# Mutating a nanobody against a bacterial plasmid stabilization protein

The target was a bacterial plasmid stabilization protein, or possibly one domain of it. The site spanned a short strand, two helical stretches and the loop between them.

Target sequence: MAKYRVAFSDRAKKEMLSLSEETFNRIAEGCKRLEENPIPDGKHIKKLKGYESLFRLRVGDYRIVFHWKGSEVNIATILTRQDFGKKY

Starting nanobody (VHH): QVQLVESGGGLVQAGGSLRLSCAASGLTVSDNILGWFRQAPGKEREFVAAIYPSGSTYYADSVKGRFTISRDNSKNTQYLQMNSLKPEDTAVYYCAALRVSYRRGLSLSLYWGQGTQVTVSS

This is the structural model for those sequences.
Amino acid sequence: MAKYRVAFSDRAKKEMLSLSEETFNRIAEGCKRLEENPIPDGKHIKKLKGYESLFRLRVGDYRIVFHWKGSEVNIATILTRQDFGKKY
Amino acid sequence: QVQLVESGGGLVQAGGSLRLSCAASGLTVSDNILGWFRQAPGKEREFVAAIYPSGSTYYADSVKGRFTISRDNSKNTQYLQMNSLKPEDTAVYYCAALRVSYRRGLSLSLYWGQGTQVTVSS
């Protein structure tokens, strides 16, 4: 059994559908690893300042924004590094 | 084995209508995220529309109000109704599905059809 339940928002599922297969697979693998460990390490996973329970996972040129509360990890949106920088 | 097969493309005059079909096998259309993308010559693939298992639908701004995505569970088929067609809608249209599974941890699988040509003349 995974330690954490990872789910995708409707927005994130749409964004996943629009990705190349290679990028899709890399991001899906990164999100799967959150099932075992969503803890910030200052490198791949960071807590976002100014937000309650909001984090980002780095996968190549993408940033996966997720909410983490208890045993629930909810993938909110998938952004390029550039779009992430504009919003966060 | 998952297979998505598009049909219904063709040549149509501006202002006309077409209905694209995407027949699925190896997955159930009501259980998966389904979508349409299009690619014009020399351009990047772009998102057109999606329908979720919940029935929620999403559209690119360029097609809102003109295109409608739907599905027929009894035929295991999704559709794209395209009205008020414009020359800029000319492209190869691709059916897509996103399979998401949680049975043995998170599992996401993405499938594409082979495409169907839509040509809108002035």

The site combined nonpolar target residues (Val6, Phe8, Leu17, Phe24) with charged ones (Asp10, Lys13, Lys14, Glu21, Lys32, Glu35). All structures and effects on binding were computed, and none was tested experimentally.

Mutations refer to the nanobody, numbered sequentially rather than by an antibody scheme. Each design was built from and compared with the best one so far, called the reference.

## Design 1: Ile33→Lys/Tyr58→Gln/Leu98→Arg

This combination seemed to hurt predicted binding. Binder Ile33 and Leu98 had rested against target Lys13, and binder Tyr58 against target Lys14. The mutant could not be placed reliably. Adding positive charges beside lysines may have caused repulsion, though no single mutation could be blamed.

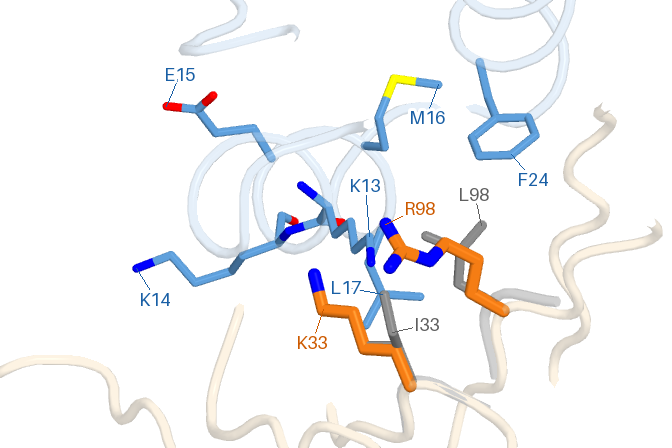
Leu98→Arg and Ile33→Lys overlaid on the reference pose, with old side chains gray, new ones orange and target residues, including Lys13 and Phe24, blue. In every panel, a dashed line is a polar contact in that particular model; the description keeps to bonds found in a majority of the models.

## Design 2: Leu98→Tyr

Against the reference, Leu98→Tyr was predicted to bind worse. This CDR3 leucine had touched target Lys13 and Phe24, and the tyrosine version had no dependable pose. A rigid, polar-tipped ring perhaps fitted that space poorly.

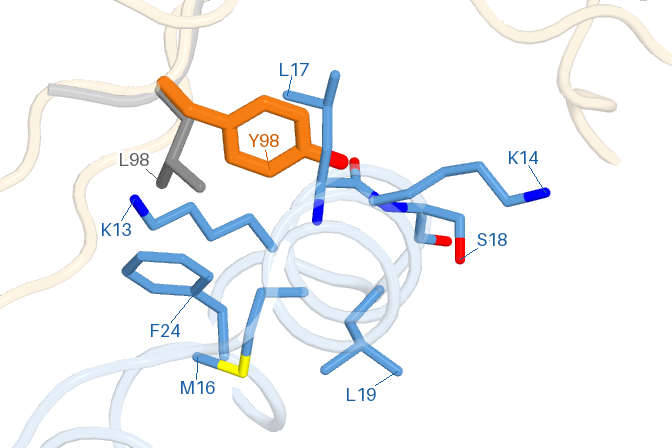
Leu98→Tyr overlaid on the reference pose near target Lys13, Leu17 and Phe24.

## Design 3: Asp31→Lys/Tyr52→Phe/Arg104→Glu

These mutations probably impaired binding, going by the model. Binder Tyr52 had hydrogen-bonded to the backbone of target Asp10 and Lys14, while the other two positions made little contact. Losing the hydroxyl was a plausible cause, but two charge reversals and an uncertain pose left that open.

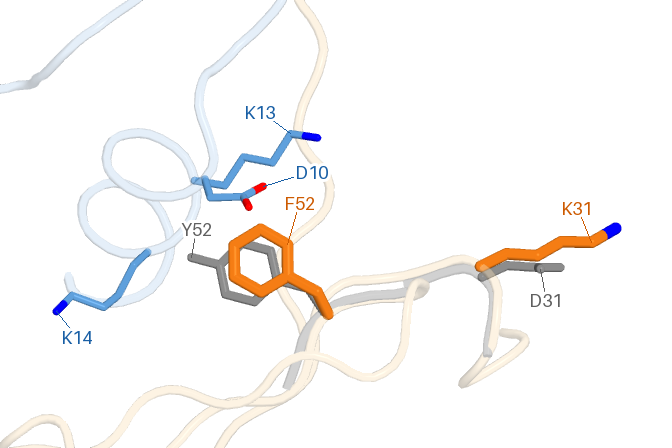
Tyr52→Phe and Asp31→Lys overlaid on the reference pose near target Asp10, Lys13 and Lys14.

## Design 4: Tyr102→Thr

The predicted outcome of Tyr102→Thr was essentially no change, and the tyrosine stayed. Its ring in CDR3 had lain against target Val6 and Ala7, whereas threonine made no lasting contact. Binder Leu98 also shifted from target Lys13 to Leu17. The ring's packing appeared dispensable in this background.

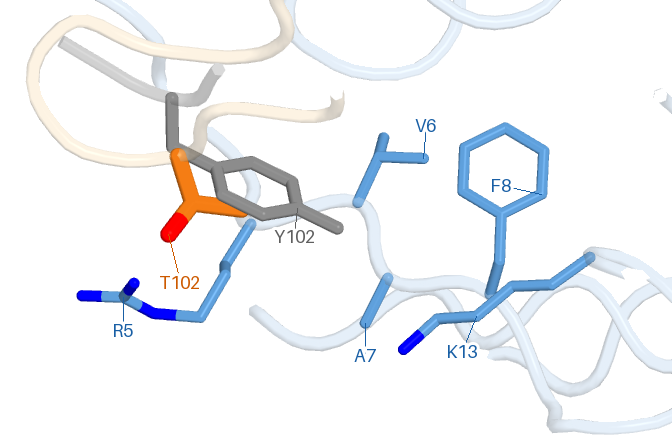
Tyr102→Thr beside target Val6, Ala7 and Phe8.

## Design 5: Gly35→Glu

Gly35→Glu appeared to weaken modelled binding. This CDR1 glycine had only grazed target Leu17, and the mutant's placement was uncertain. Glutamate may have crowded the interface or buried a charge beside that leucine.

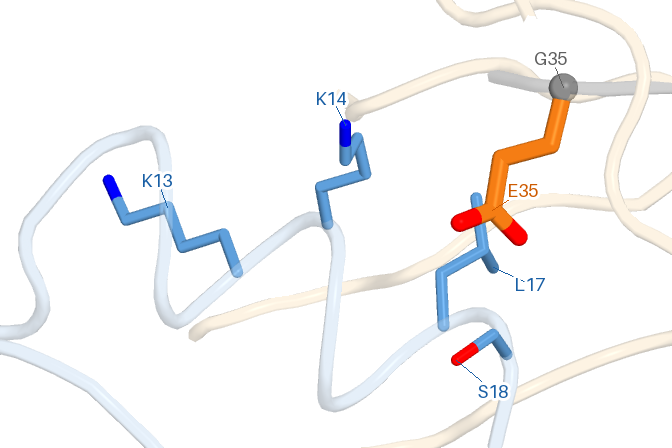
Gly35→Glu overlaid on the reference pose near target Leu17 and Ser18.

## Design 6: Leu110→Trp

Leu110→Trp came out worse than the reference in predicted binding. The CDR3 leucine had covered target Leu17 and Phe24, and no trustworthy pose emerged with tryptophan. Its broad ring may have been the wrong shape for this patch.

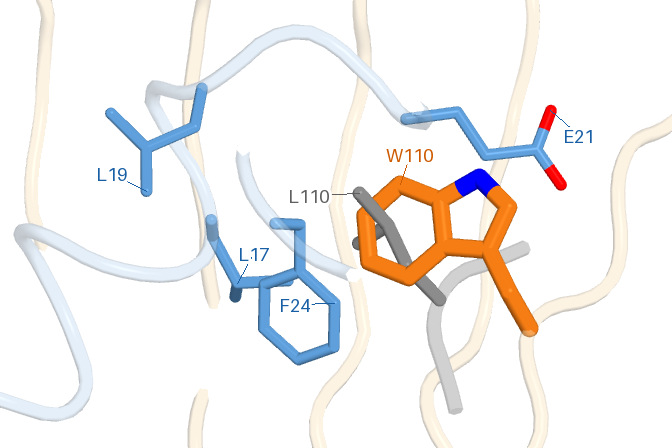
Leu110→Trp beside target Leu17, Glu21 and Phe24.

## Design 7: Leu110→Arg

Leu110→Arg was predicted to improve binding greatly, and this design became the reference. Arginine kept the packing against target Leu17 and Phe24, formed a salt bridge with Glu21, and hydrogen-bonded to the backbone of Met16, Leu17, Leu19 and Ser20. Binder Leu108 also reached target Met16.

Backbone carbonyls are often exposed where a helix ends. Arginine likely suited this spot because its hydrocarbon stem could stand in for leucine while its charged tip satisfied those carbonyls and the nearby acid.

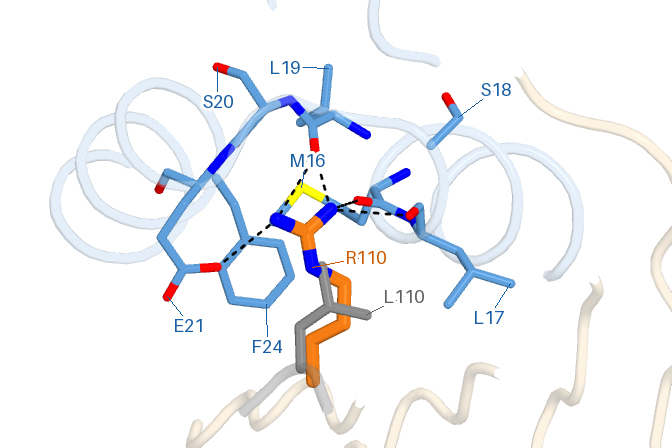
Leu110→Arg with target Met16 through Glu21 and Phe24.

## Design 8: Gly35→Met/Tyr58→Trp/Arg110→Trp

The computed outcome for target engagement was a large loss, with no reliable pose. Tryptophan could not reproduce binder Arg110's salt bridge or its network of backbone bonds. That was a likely cause, although added bulk near target Leu17 and Lys14 from the other mutations may have contributed.

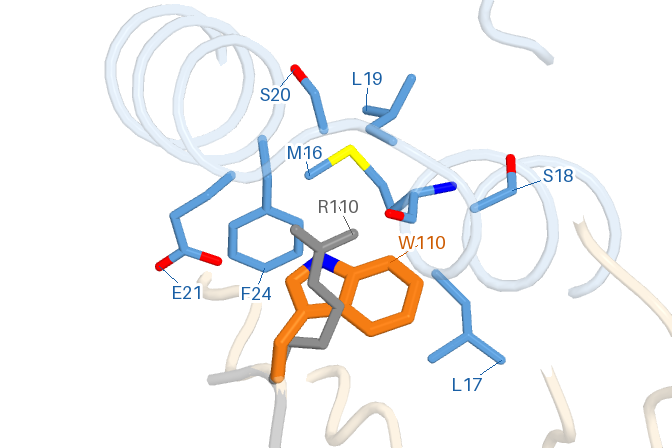
Arg110→Trp overlaid on the reference pose near target Leu17, Glu21 and Phe24.

## Design 9: Leu98→Ala

Leu98→Ala seemed to reduce predicted binding. Alanine touched target Leu17 but gave up leucine's contacts with Lys13 and Phe24. Binder Tyr102 also moved its hydrogen bond from the backbone of target Phe8 to Val6. Together with the tyrosine result at position 98, this suggested a need for a medium-sized nonpolar side chain.

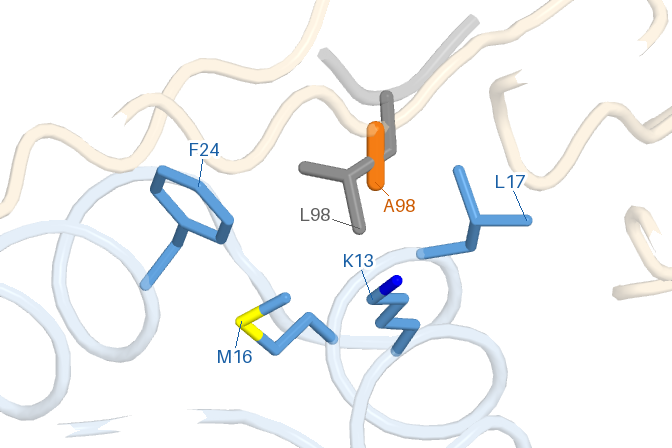
Leu98→Ala among target Lys13, Leu17 and Phe24.

## Design 10: Tyr102→Phe

Relative to the reference, Tyr102→Phe was computed to bind worse. The ring still met target Val6 and Ala7, but the hydrogen bond to the Phe8 backbone disappeared, implicating the hydroxyl. The starting nanobody had lacked that bond, which may explain why threonine was tolerated earlier.

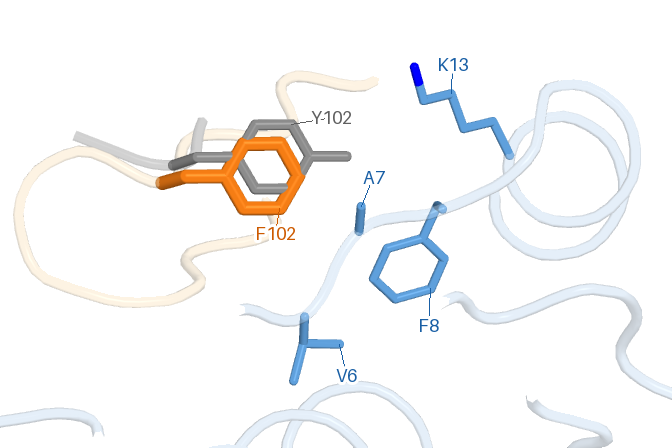
Tyr102→Phe beside target Val6, Ala7 and Phe8.

## Design 11: Gly35→Arg/Tyr52→Asp/Leu106→Glu

This set was expected to impair binding severely, and its pose was unresolved. Binder Leu106 had nestled against target Val6, Phe8 and Cys31, an unpromising place for a carboxylate. The other mutations put an acid near target Asp10 and a bulky cation near Leu17, so any of them could have contributed.

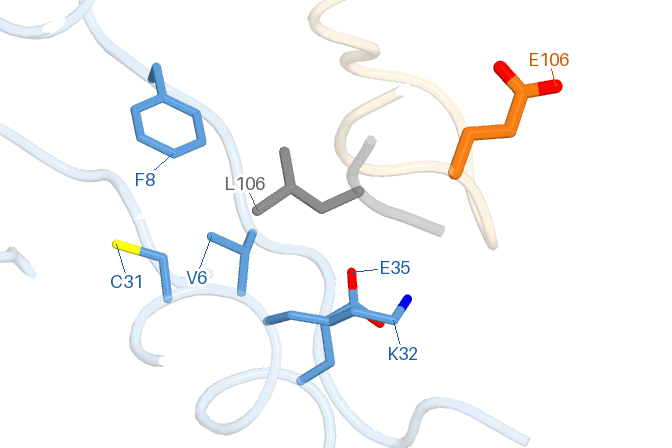
Leu106→Glu among target Val6, Phe8, Cys31 and Glu35.

## Design 12: Leu98→Ile/Tyr102→Ala/Leu106→Asn

The modelled outcome was a large loss of binding, without a dependable pose. These CDR3 mutations changed the branching beside target Phe24, removed the tyrosine bonded to the Phe8 backbone, and put a polar amide by Val6 and Cys31. Their individual costs could not be separated.

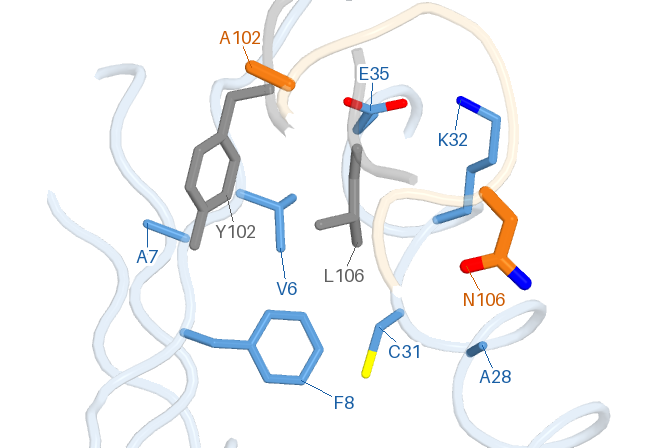
Leu106→Asn and Tyr102→Ala overlaid on the reference pose near target Val6, Phe8 and Cys31.

## Design 13: Arg104→Gly

Arg104→Gly seemed to help predicted binding and joined Arg110 in the reference. Both residues merely brushed target Lys32, so direct contacts did not explain the gain.

Elsewhere, binder Ile33 gained target Lys14, and binder Val100 moved from target Lys13 to Phe8. Binder Tyr102 left target Ala7 and switched its backbone partner from Phe8 to Val6. Glycine's flexibility may have let CDR3 settle more comfortably.

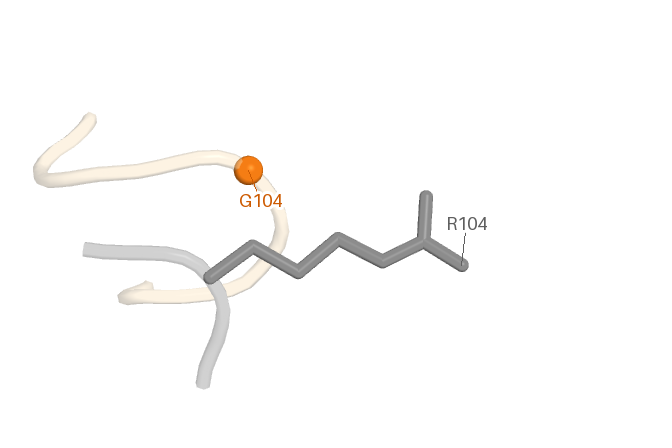
Arg104→Gly, with no target residue close enough to be drawn.

## Design 14: Pro53→Phe

Pro53→Phe fared worse than the reference in computed binding. The CDR2 proline had made no stable contact, and phenylalanine reached target Lys13. However, binder Ile33 and Tyr58 both lost their packing against target Lys14, so the new contact may have come at its neighbors' expense.

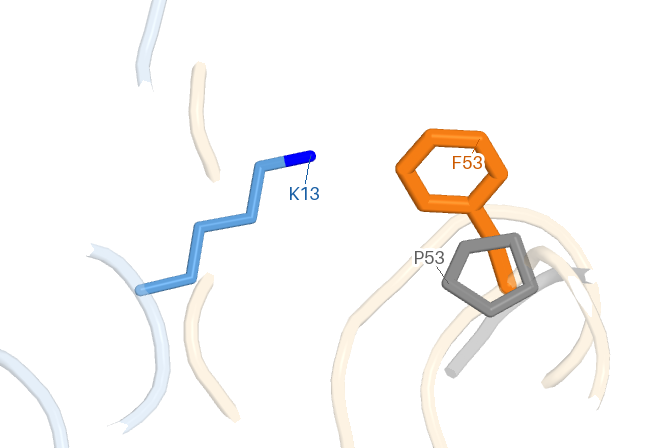
Pro53→Phe beside target Lys13.

## Design 15: Val100→Asn

Val100→Asn probably weakened binding greatly, according to the prediction. The CDR3 valine had sat against target Phe8, whereas asparagine only skimmed Phe8 and Lys13. Binder Ile33 and Phe47 lost target Lys14, and binder Leu108 lost target Ala28, although binder Tyr102 regained target Ala7. A polar amide at this nonpolar contact apparently loosened the wider interface.

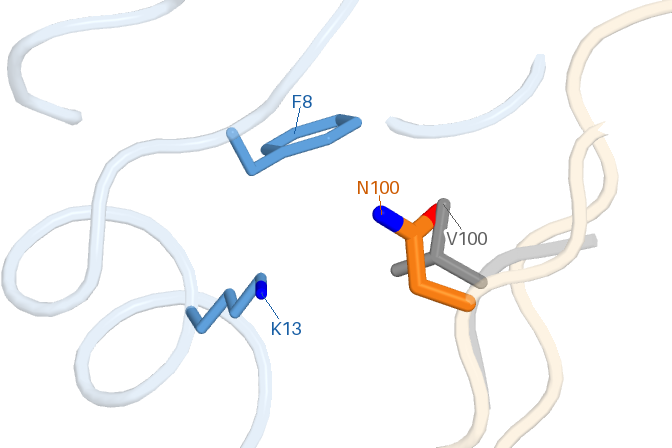
Val100→Asn near target Phe8 and Lys13.

## Design 16: Asn32→Asp/Pro53→Phe/Ala97→Ser

The predicted outcome for engagement was about unchanged, so the reference stood. Binder positions 32 and 53 made no persistent contact before or after, and position 97 still only grazed target Leu17. Binder Leu98 gained target Met16. This time Phe53 did not settle on target Lys13 and the Lys14 contacts survived, perhaps explaining why it was tolerated.

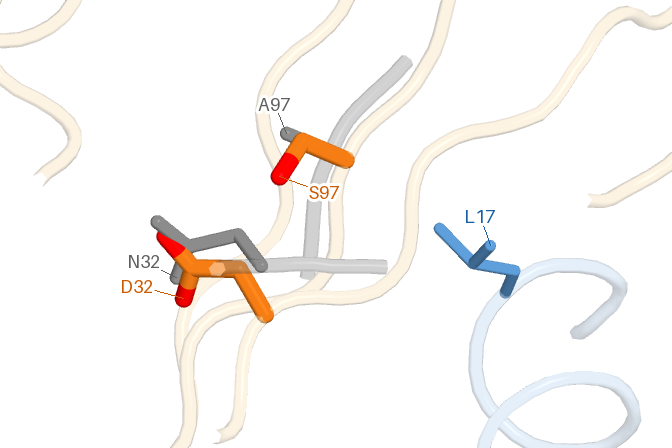
Ala97→Ser and Asn32→Asp with target Leu17.

## Design 17: Asp31→Thr/Tyr58→Glu/Ala97→Ser

These mutations appeared to strengthen modelled binding, and all three entered the reference. In CDR2, Glu58 kept tyrosine's packing against target Lys14 and added a salt bridge to it. Binder position 31 still lacked a stable contact, and position 97 stayed marginal to target Leu17. The charge pair was the likeliest explanation, but Tyr58→Glu was never tried alone.

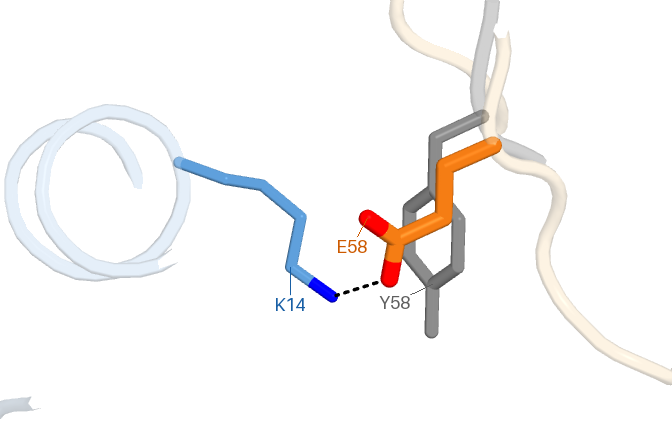
Tyr58→Glu beside target Lys14.

## Design 18: Leu98→Gly/Leu108→Phe/Ser109→Val

Against the reference, this design was predicted to bind far worse, and it could not be positioned with confidence. Binder Leu98 had contacted target Lys13, Leu17 and Phe24, while binder Leu108 had fitted among target Phe8, Phe24 and Ala28. Binder Ser109 had hardly reached the target. Opening a cavity at 98 while crowding 108 could explain the loss, though neither effect was isolated.

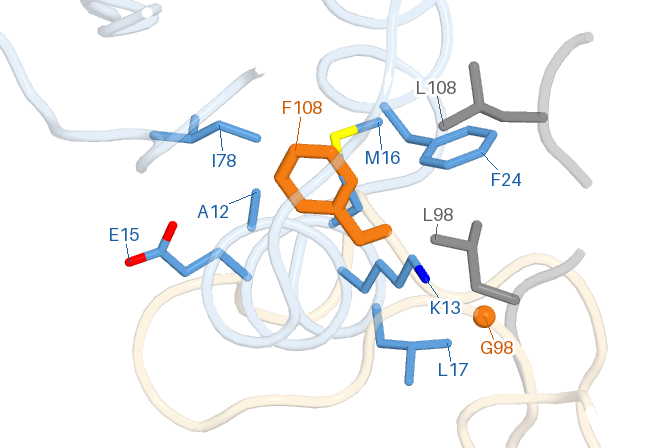
Leu108→Phe and Leu98→Gly overlaid on the reference pose near target Lys13, Leu17 and Phe24.

## The resulting nanobody and what the target favored

Design 17 was best overall, carrying Asp31→Thr/Tyr58→Glu/Ala97→Ser/Arg104→Gly/Leu110→Arg. It had a confidently modelled interface and was predicted to bind far better than the starting nanobody.

Final sequence: QVQLVESGGGLVQAGGSLRLSCAASGLTVSTNILGWFRQAPGKEREFVAAIYPSGSTEYADSVKGRFTISRDNSKNTQYLQMNSLKPEDTAVYYCASLRVSYRGGLSLSRYWGQGTQVTVSS

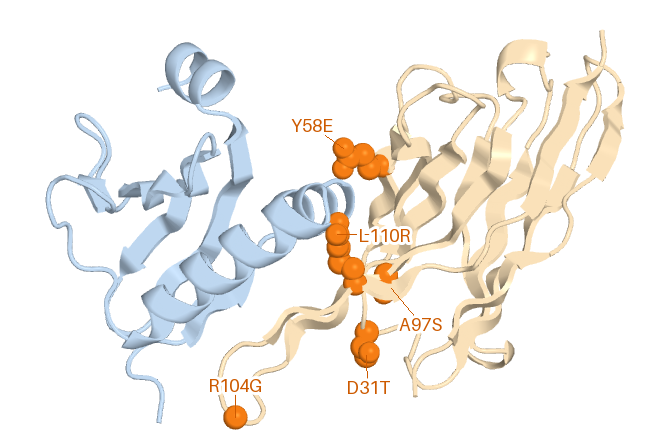
The whole final complex, with the target pale blue, the binder pale orange and side chains that differ from the start as orange spheres.

The predictions favored a nonpolar CDR3 core, with binder Leu98, Val100, Leu106 and Leu108 covering the target surface around Val6, Phe8, Leu17 and Phe24. Binder Ile33, Phe37, Phe47 and Tyr52 added packing along the target helix from Asp10 to Ser18.

Around that core, they favored polar groups with specific partners. The clearest was binder Arg110, which paired with target Glu21 and the nearby backbone. The hydroxyl of binder Tyr102 appeared useful once it reached the target strand, and binder Glu58 plausibly helped by pairing with target Lys14. Glycine was preferred to arginine at binder position 104, possibly for flexibility.

On the binder, the predictions argued against alanine or tyrosine at 98, asparagine at 100, glutamate at 35 and tryptophan at 110, and phenylalanine at 53 offered no benefit. Positive charges facing target Lys13 and polar replacements for binder Leu106 also looked unfavorable, although that evidence came only from combined mutations.